# A nanobody against Methanomethylovorans acylphosphatase

The target is acylphosphatase from Methanomethylovorans: MVPEYPFMDDGRVLIEVRVCGRVQGVFFRQFTKNTAQELGIVGYARNLSDGCVQVLAEGPKQFVDAFVQRLRVGPPLSRVDSLDVEWKQPSGEFTSFVIRR

The starting nanobody, numbered sequentially rather than by an antibody scheme: QVQLQESGGGLVQPGGSLRLSCAASGFTFSTAVMSWVRQAPGEGREWVSSISKTGAYIYYADSVKGRFTIARDNVKNTLYLLMDSLKSDDTAVYYCARYAVGPGGSGYSWGQGTQVTVSS

All structures and effects on binding described here are computed predictions, not laboratory measurements.

## CDR2 and the target's helices

The first candidate carries Y57Q in CDR2, and predicted affinity decreases sharply. The original tyrosine lies against target residues E38, L39 and R70, whereas with glutamine the nanobody cannot be placed reliably. A flexible polar amide is probably a poor cover for the leucine and the hydrocarbon stems of its charged neighbours. The starting design is kept.

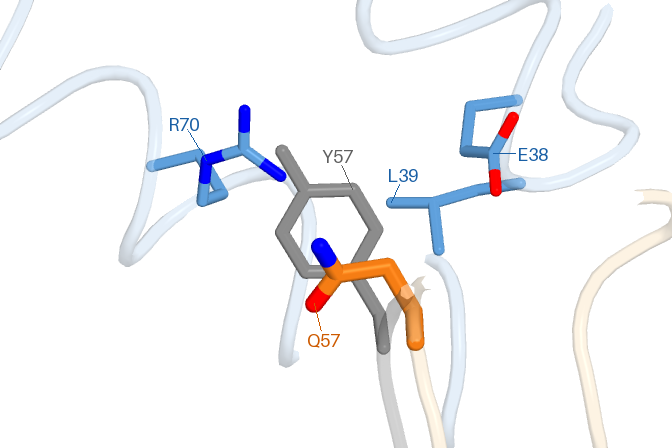
Y57Q beside target E38, L39 and R70, with the old side chain in gray, the new one in orange and target residues in blue. Dashes in these pictures mark polar contacts in a single prediction; some don't hold up in repeat predictions, and the text doesn't count them.

K53Y, also in CDR2, is expected to hurt binding severely. The lysine residue touches target Q37 and E38 and forms hydrogen bonds to the backbone of both. The mutant yields no dependable complex, so its contacts are unknown, but a rigid ring may be unable to follow the slender lysine's path. Lysine stays.

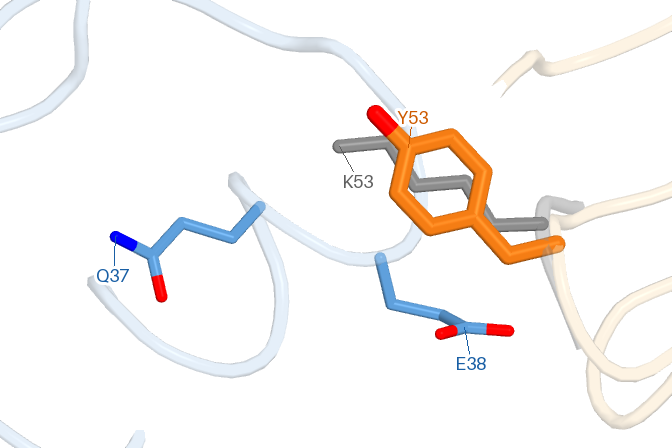
K53Y near target Q37 and E38, with the variant laid onto the earlier design's pose.

## CDR1, CDR3 and the target's loops

With S35R in CDR1, predicted affinity is essentially unchanged. Serine makes no lasting contact, and the much longer arginine only grazes target M8, D9 and Q62. Simply bringing a positive charge near an aspartate seems to earn nothing here, and the mutation is set aside.

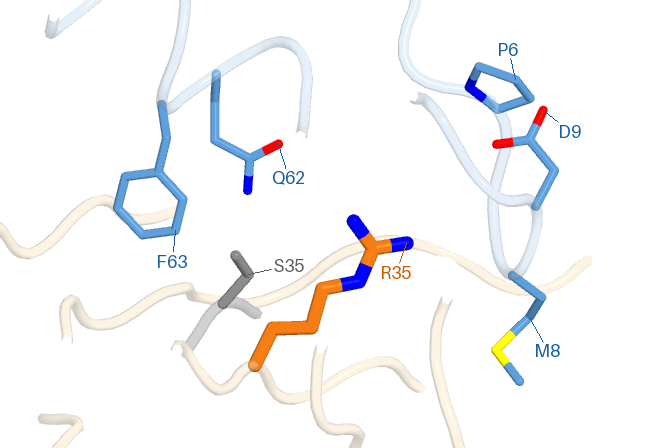
S35R with target P6, M8, D9, Q62 and F63.

Y108F in CDR3 is predicted to strengthen binding. Tyrosine rests on target M8 alone, while phenylalanine also reaches target F7, P60 and F63. Removing the hydroxyl plausibly lets the ring settle among these nonpolar side chains without burying a polar group. Elsewhere, binder Y99 gains contact with target F63 as binder S50 loses it, and binder A56 meets target E38. This candidate becomes the best design so far.

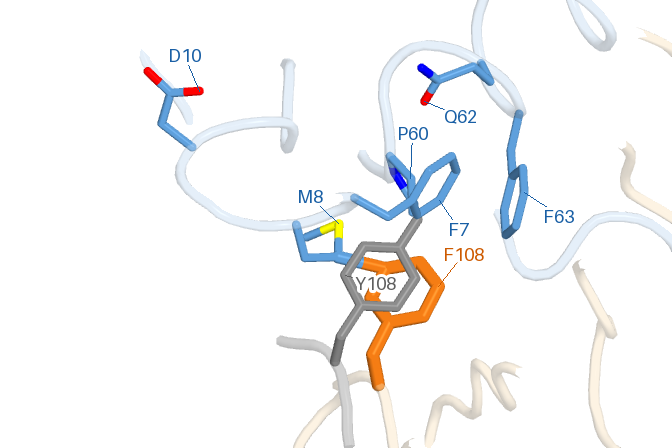
Y108F among target F7, M8, D10, P60, Q62 and F63.

Adding Y99Q in CDR3 gives a candidate that ranks far lower. Tyrosine covers target P60 and F63; glutamine keeps only the proline contact and adds a hydrogen bond to the backbone of target G40. The nanobody shifts, losing the hydrogen bonds from its K53 to target Q37 and from its S106 to target R12. The new bond apparently cannot repay the loss of the ring, and tyrosine is retained.

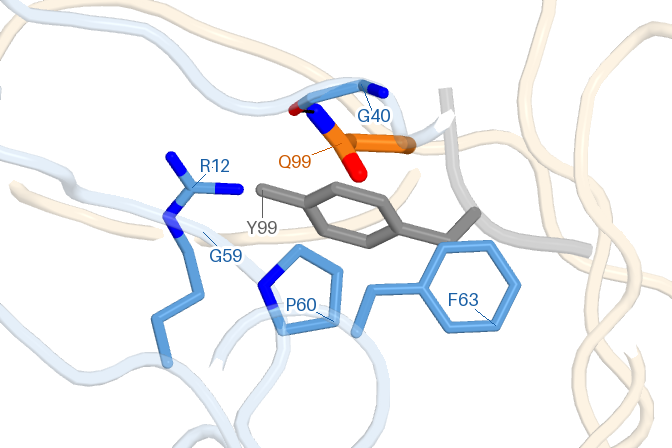
Y99Q with target R12, G40, G59, P60 and F63.

Predicted affinity decreases steeply with F108P in CDR3. Phenylalanine's contacts with target F7, M8, P60 and F63 vanish, and proline makes no steady ones of its own. As the binder moves, its Y99 leaves target F63 and its S106 loses the bond to target R12. Proline is probably too short for this patch and may also distort the loop, so it is unsurprising that the design keeps phenylalanine.

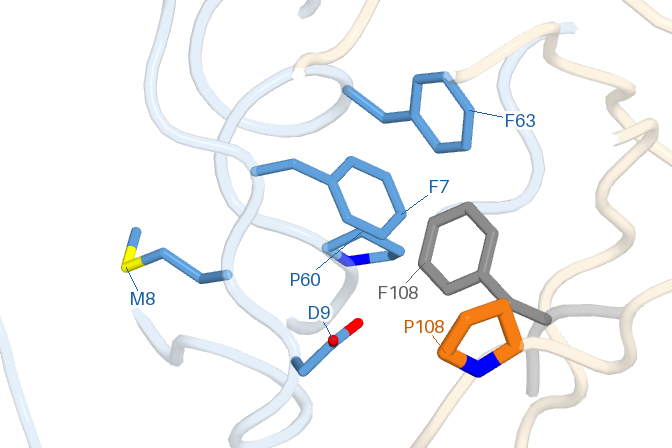
F108P with target F7, M8, D9, P60 and F63.

## CDR2 around target E38 and L39

S52N in CDR2 is predicted to weaken binding greatly. Serine sits against target E38 and forms a hydrogen bond to it, while the asparagine variant has no trustworthy bound structure. Asparagine can also donate hydrogen bonds, so the likely difficulty is size or geometry in a spot suited to a small hydroxyl. Serine remains.

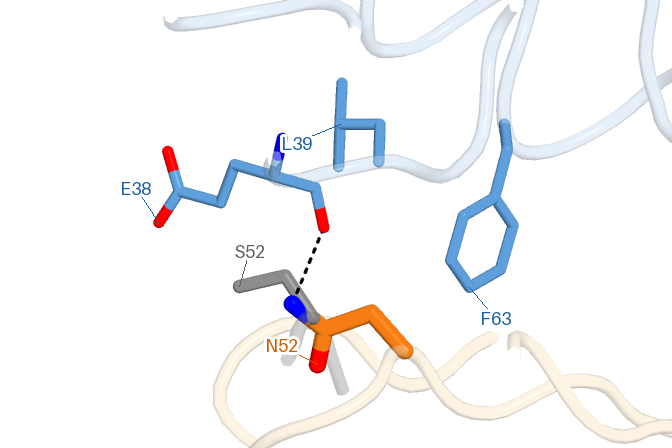
S52N beside target E38, L39 and F63.

The next candidate carries Y59F in CDR2, and predicted affinity increases substantially. In the best design so far, the tyrosine touches only target A66. Phenylalanine adds target L39, Q62 and F63, spanning a largely nonpolar helical surface. As at binder position 108, shedding a hydroxyl seems to let the ring nestle more closely. Y59F is carried forward with Y108F.

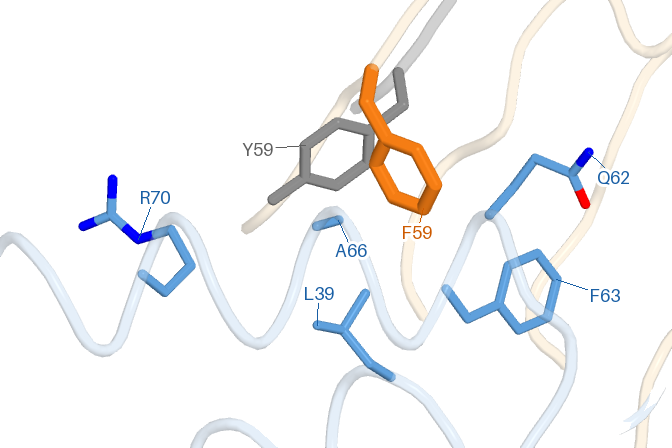
Y59F with target L39, Q62, F63, A66 and R70.

Combining F59Y in CDR2 with G102S in CDR3 is expected to hurt considerably. The restored tyrosine withdraws from target L39, Q62 and F63, keeping only A66, while binder position 102 has no stable contact as either residue. The previous comparison isolates the hydroxyl and points to the reversion as the likely cause, although the effect of G102S alone is unknown. Neither mutation is kept.

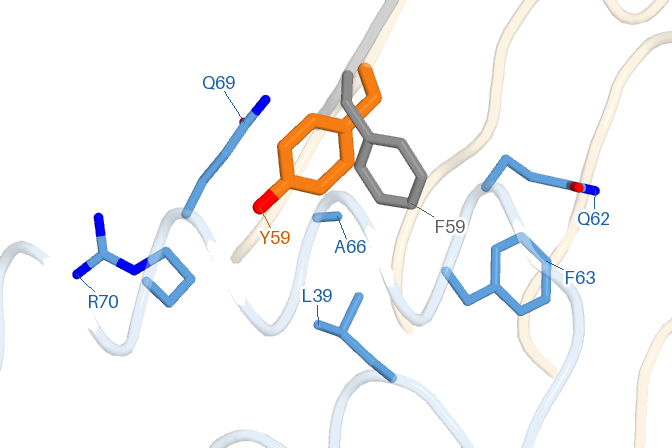
F59Y with target L39, Q62, F63, A66, Q69 and R70.

A candidate pairing T54S and Y57V, both in CDR2, ranks higher. Serine preserves threonine's backbone and side-chain hydrogen bonds to target E38, though not its packing there. Valine holds on to target L39 and R70 but gives up the tyrosine's contacts with target T35 and E38. Meanwhile, binder Y99 reaches target G40 and binder A56 leaves target E38.

Smaller side chains may ease crowding around the glutamate, but the contacts do not clearly explain the gain, and neither mutation can be credited alone. Both enter the best design so far.

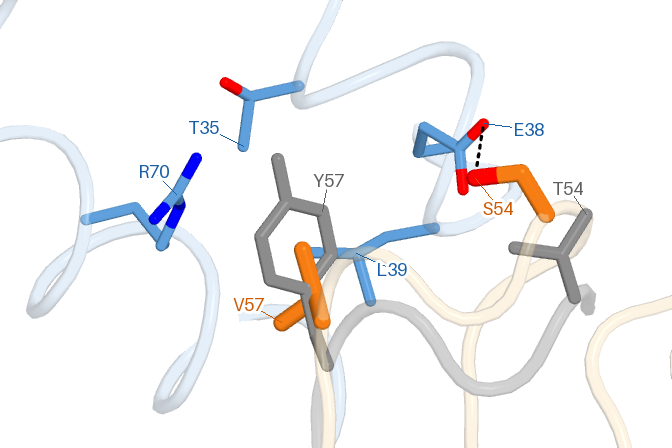
T54S and Y57V beside target T35, E38, L39 and R70.

V57L in CDR2 leaves predicted affinity about where it is. Leucine leans on target L39 and R70 just as valine does. Taken with the tyrosine and glutamine results, this suggests that hydrophobic character matters more here than exact size. Valine stays.

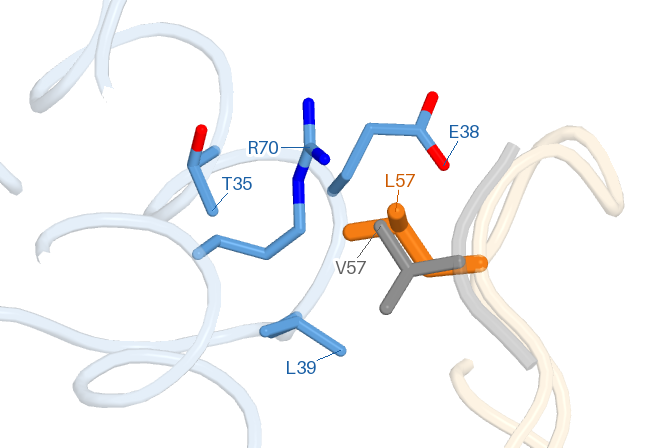
V57L beside target T35, E38, L39 and R70.

## CDR3 around target P60 and R12

F108I is predicted to weaken binding markedly. At this stage phenylalanine contacts target F7, P60 and F63, of which isoleucine retains only F7. The binder shifts, and the disturbance reaches CDR2, where V57 parts from target R70 and F59 from target L39. Hydrophobicity alone appears insufficient, since a branched side chain lacks the ring's reach and flat face. The mutation is dropped.

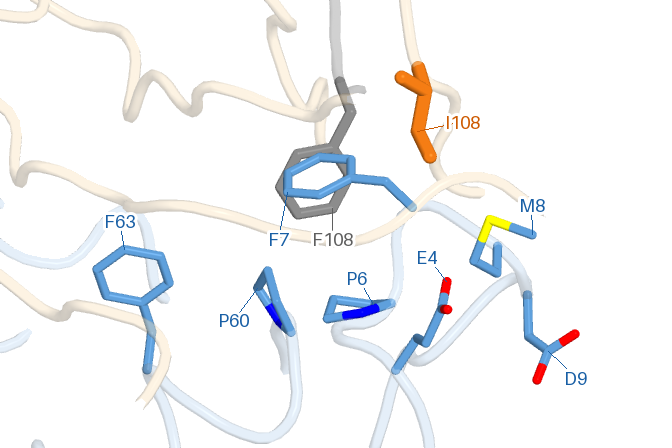
F108I with target E4, P6, F7, M8, D9, P60 and F63.

With Y99K and G102Q together in CDR3, the candidate ranks far lower. In the best design so far, the tyrosine forms a hydrogen bond to target R12 and lies over target G40, P60 and F63. Lysine instead brings a positive charge close to that arginine, which probably repels it, while binder position 102 still has no steady partner. The displaced nanobody picks up contacts with target G92 and T95, but its K53 loses hydrogen bonds to target Q37 and E38. This candidate cannot separate the two mutations, and both are discarded.

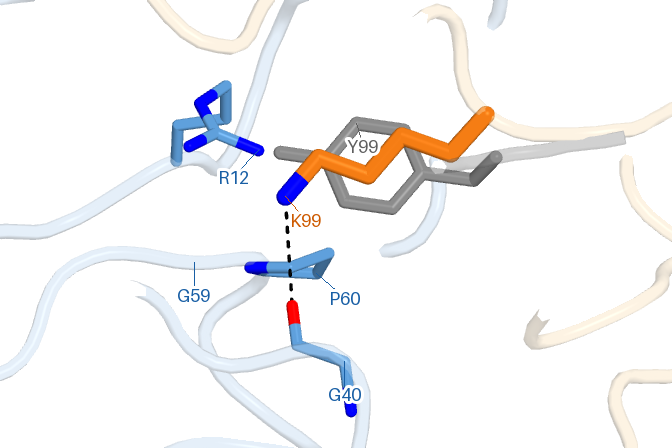
Y99K near target R12, G40, G59 and P60, with the old binder laid onto the new pose.

Y99L brings a large decrease in predicted affinity. Of the tyrosine's partners, leucine keeps only target P60, and its side chain cannot form a hydrogen bond to target R12. The binder again moves, sacrificing hydrogen bonds from its K53 and the contact between its V57 and target R70. A nonpolar replacement thus seems no better able to fill the role than glutamine, and tyrosine stays.

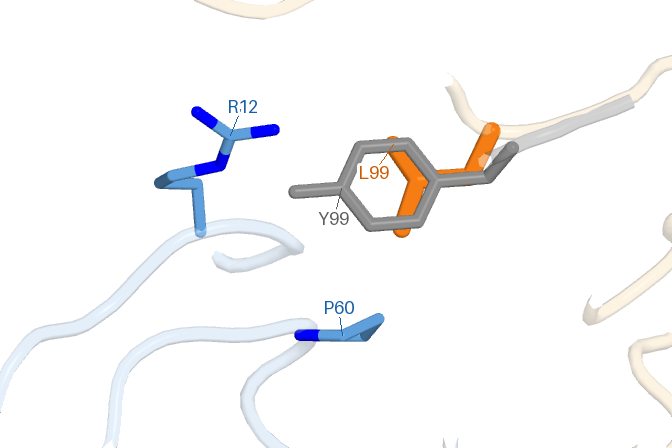
Y99L near target R12 and P60, with the old binder laid onto the new pose.

On its own, Y99K is expected to hurt badly. No reliable complex emerges to show what replaces the tyrosine's contacts with target R12, G40, P60 and F63. Lysine is therefore enough to cause a large predicted loss without G102Q, plausibly through the missing ring, compounded by charge repulsion. It is not adopted.

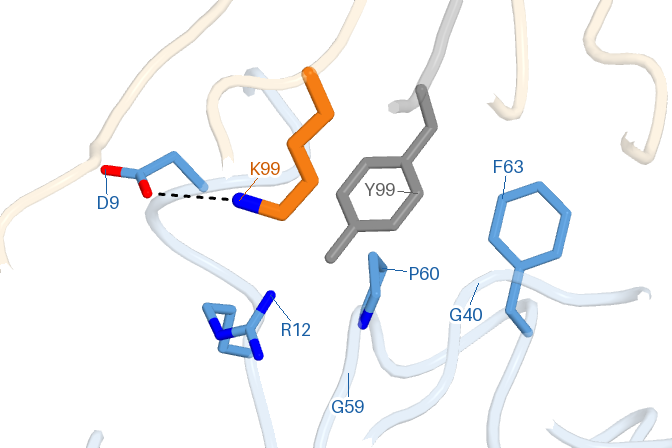
Y99K with target D9, R12, G40, G59, P60 and F63.

## CDR2 beside target F63 and A66

The candidate with F59M in CDR2 ranks about level with the best design so far. Methionine keeps the ring's contacts with target L39, F63 and A66 but loses Q62, and binder S50 regains contact with target F63. A flexible nonpolar chain appears to serve as well as an aromatic one here. With no clear gain, phenylalanine is retained.

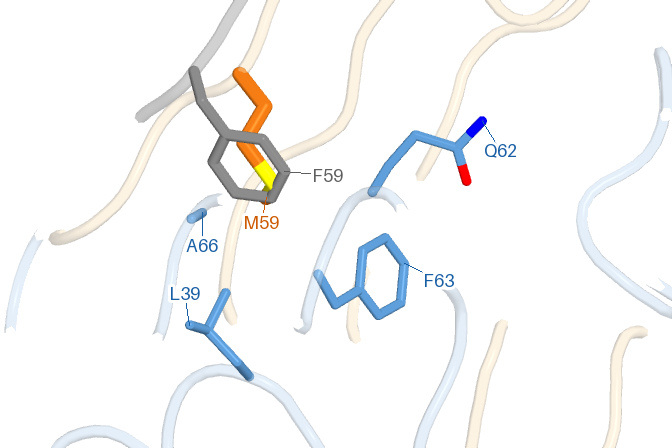
F59M with target L39, Q62, F63 and A66.

## The interface as a whole

The best design overall carries T54S, Y57V, Y59F and Y108F. It ranks far higher than the starting nanobody, and its interface is predicted with confidence.

Its sequence is: QVQLQESGGGLVQPGGSLRLSCAASGFTFSTAVMSWVRQAPGEGREWVSSISKSGAVIFYADSVKGRFTIARDNVKNTLYLLMDSLKSDDTAVYYCARYAVGPGGSGFSWGQGTQVTVSS

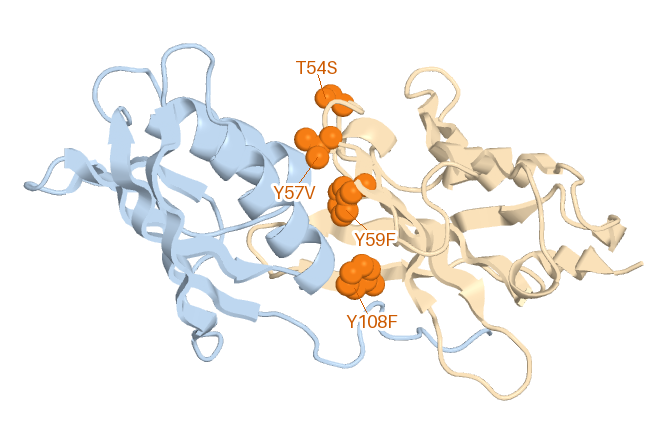
The final complex, with the target in pale blue, the binder in pale orange and side chains that differ from the start as orange spheres.

The predictions favor a binder that covers the nonpolar surface formed by target F7, L39, P60, F63 and A66. Binder position 108 does best with phenylalanine, position 59 accepts phenylalanine or methionine, and position 57 suits valine or leucine. Binder position 99 favors tyrosine, which combines ring packing with a hydrogen bond to target R12. Binder V33, V37, W47 and W110 also cover this surface, although no candidate varies them.

At target Q37 and E38, the predictions favor the hydrogen bonds made by binder S52, K53 and S54, a lysine flanked by small hydroxyl side chains. In the binder, they argue against asparagine at 52, tyrosine at 53, a polar amide at 57, a ring hydroxyl at 59 or 108, and loss of the ring at 99 or 108, including a swap that sets a positive charge beside target R12.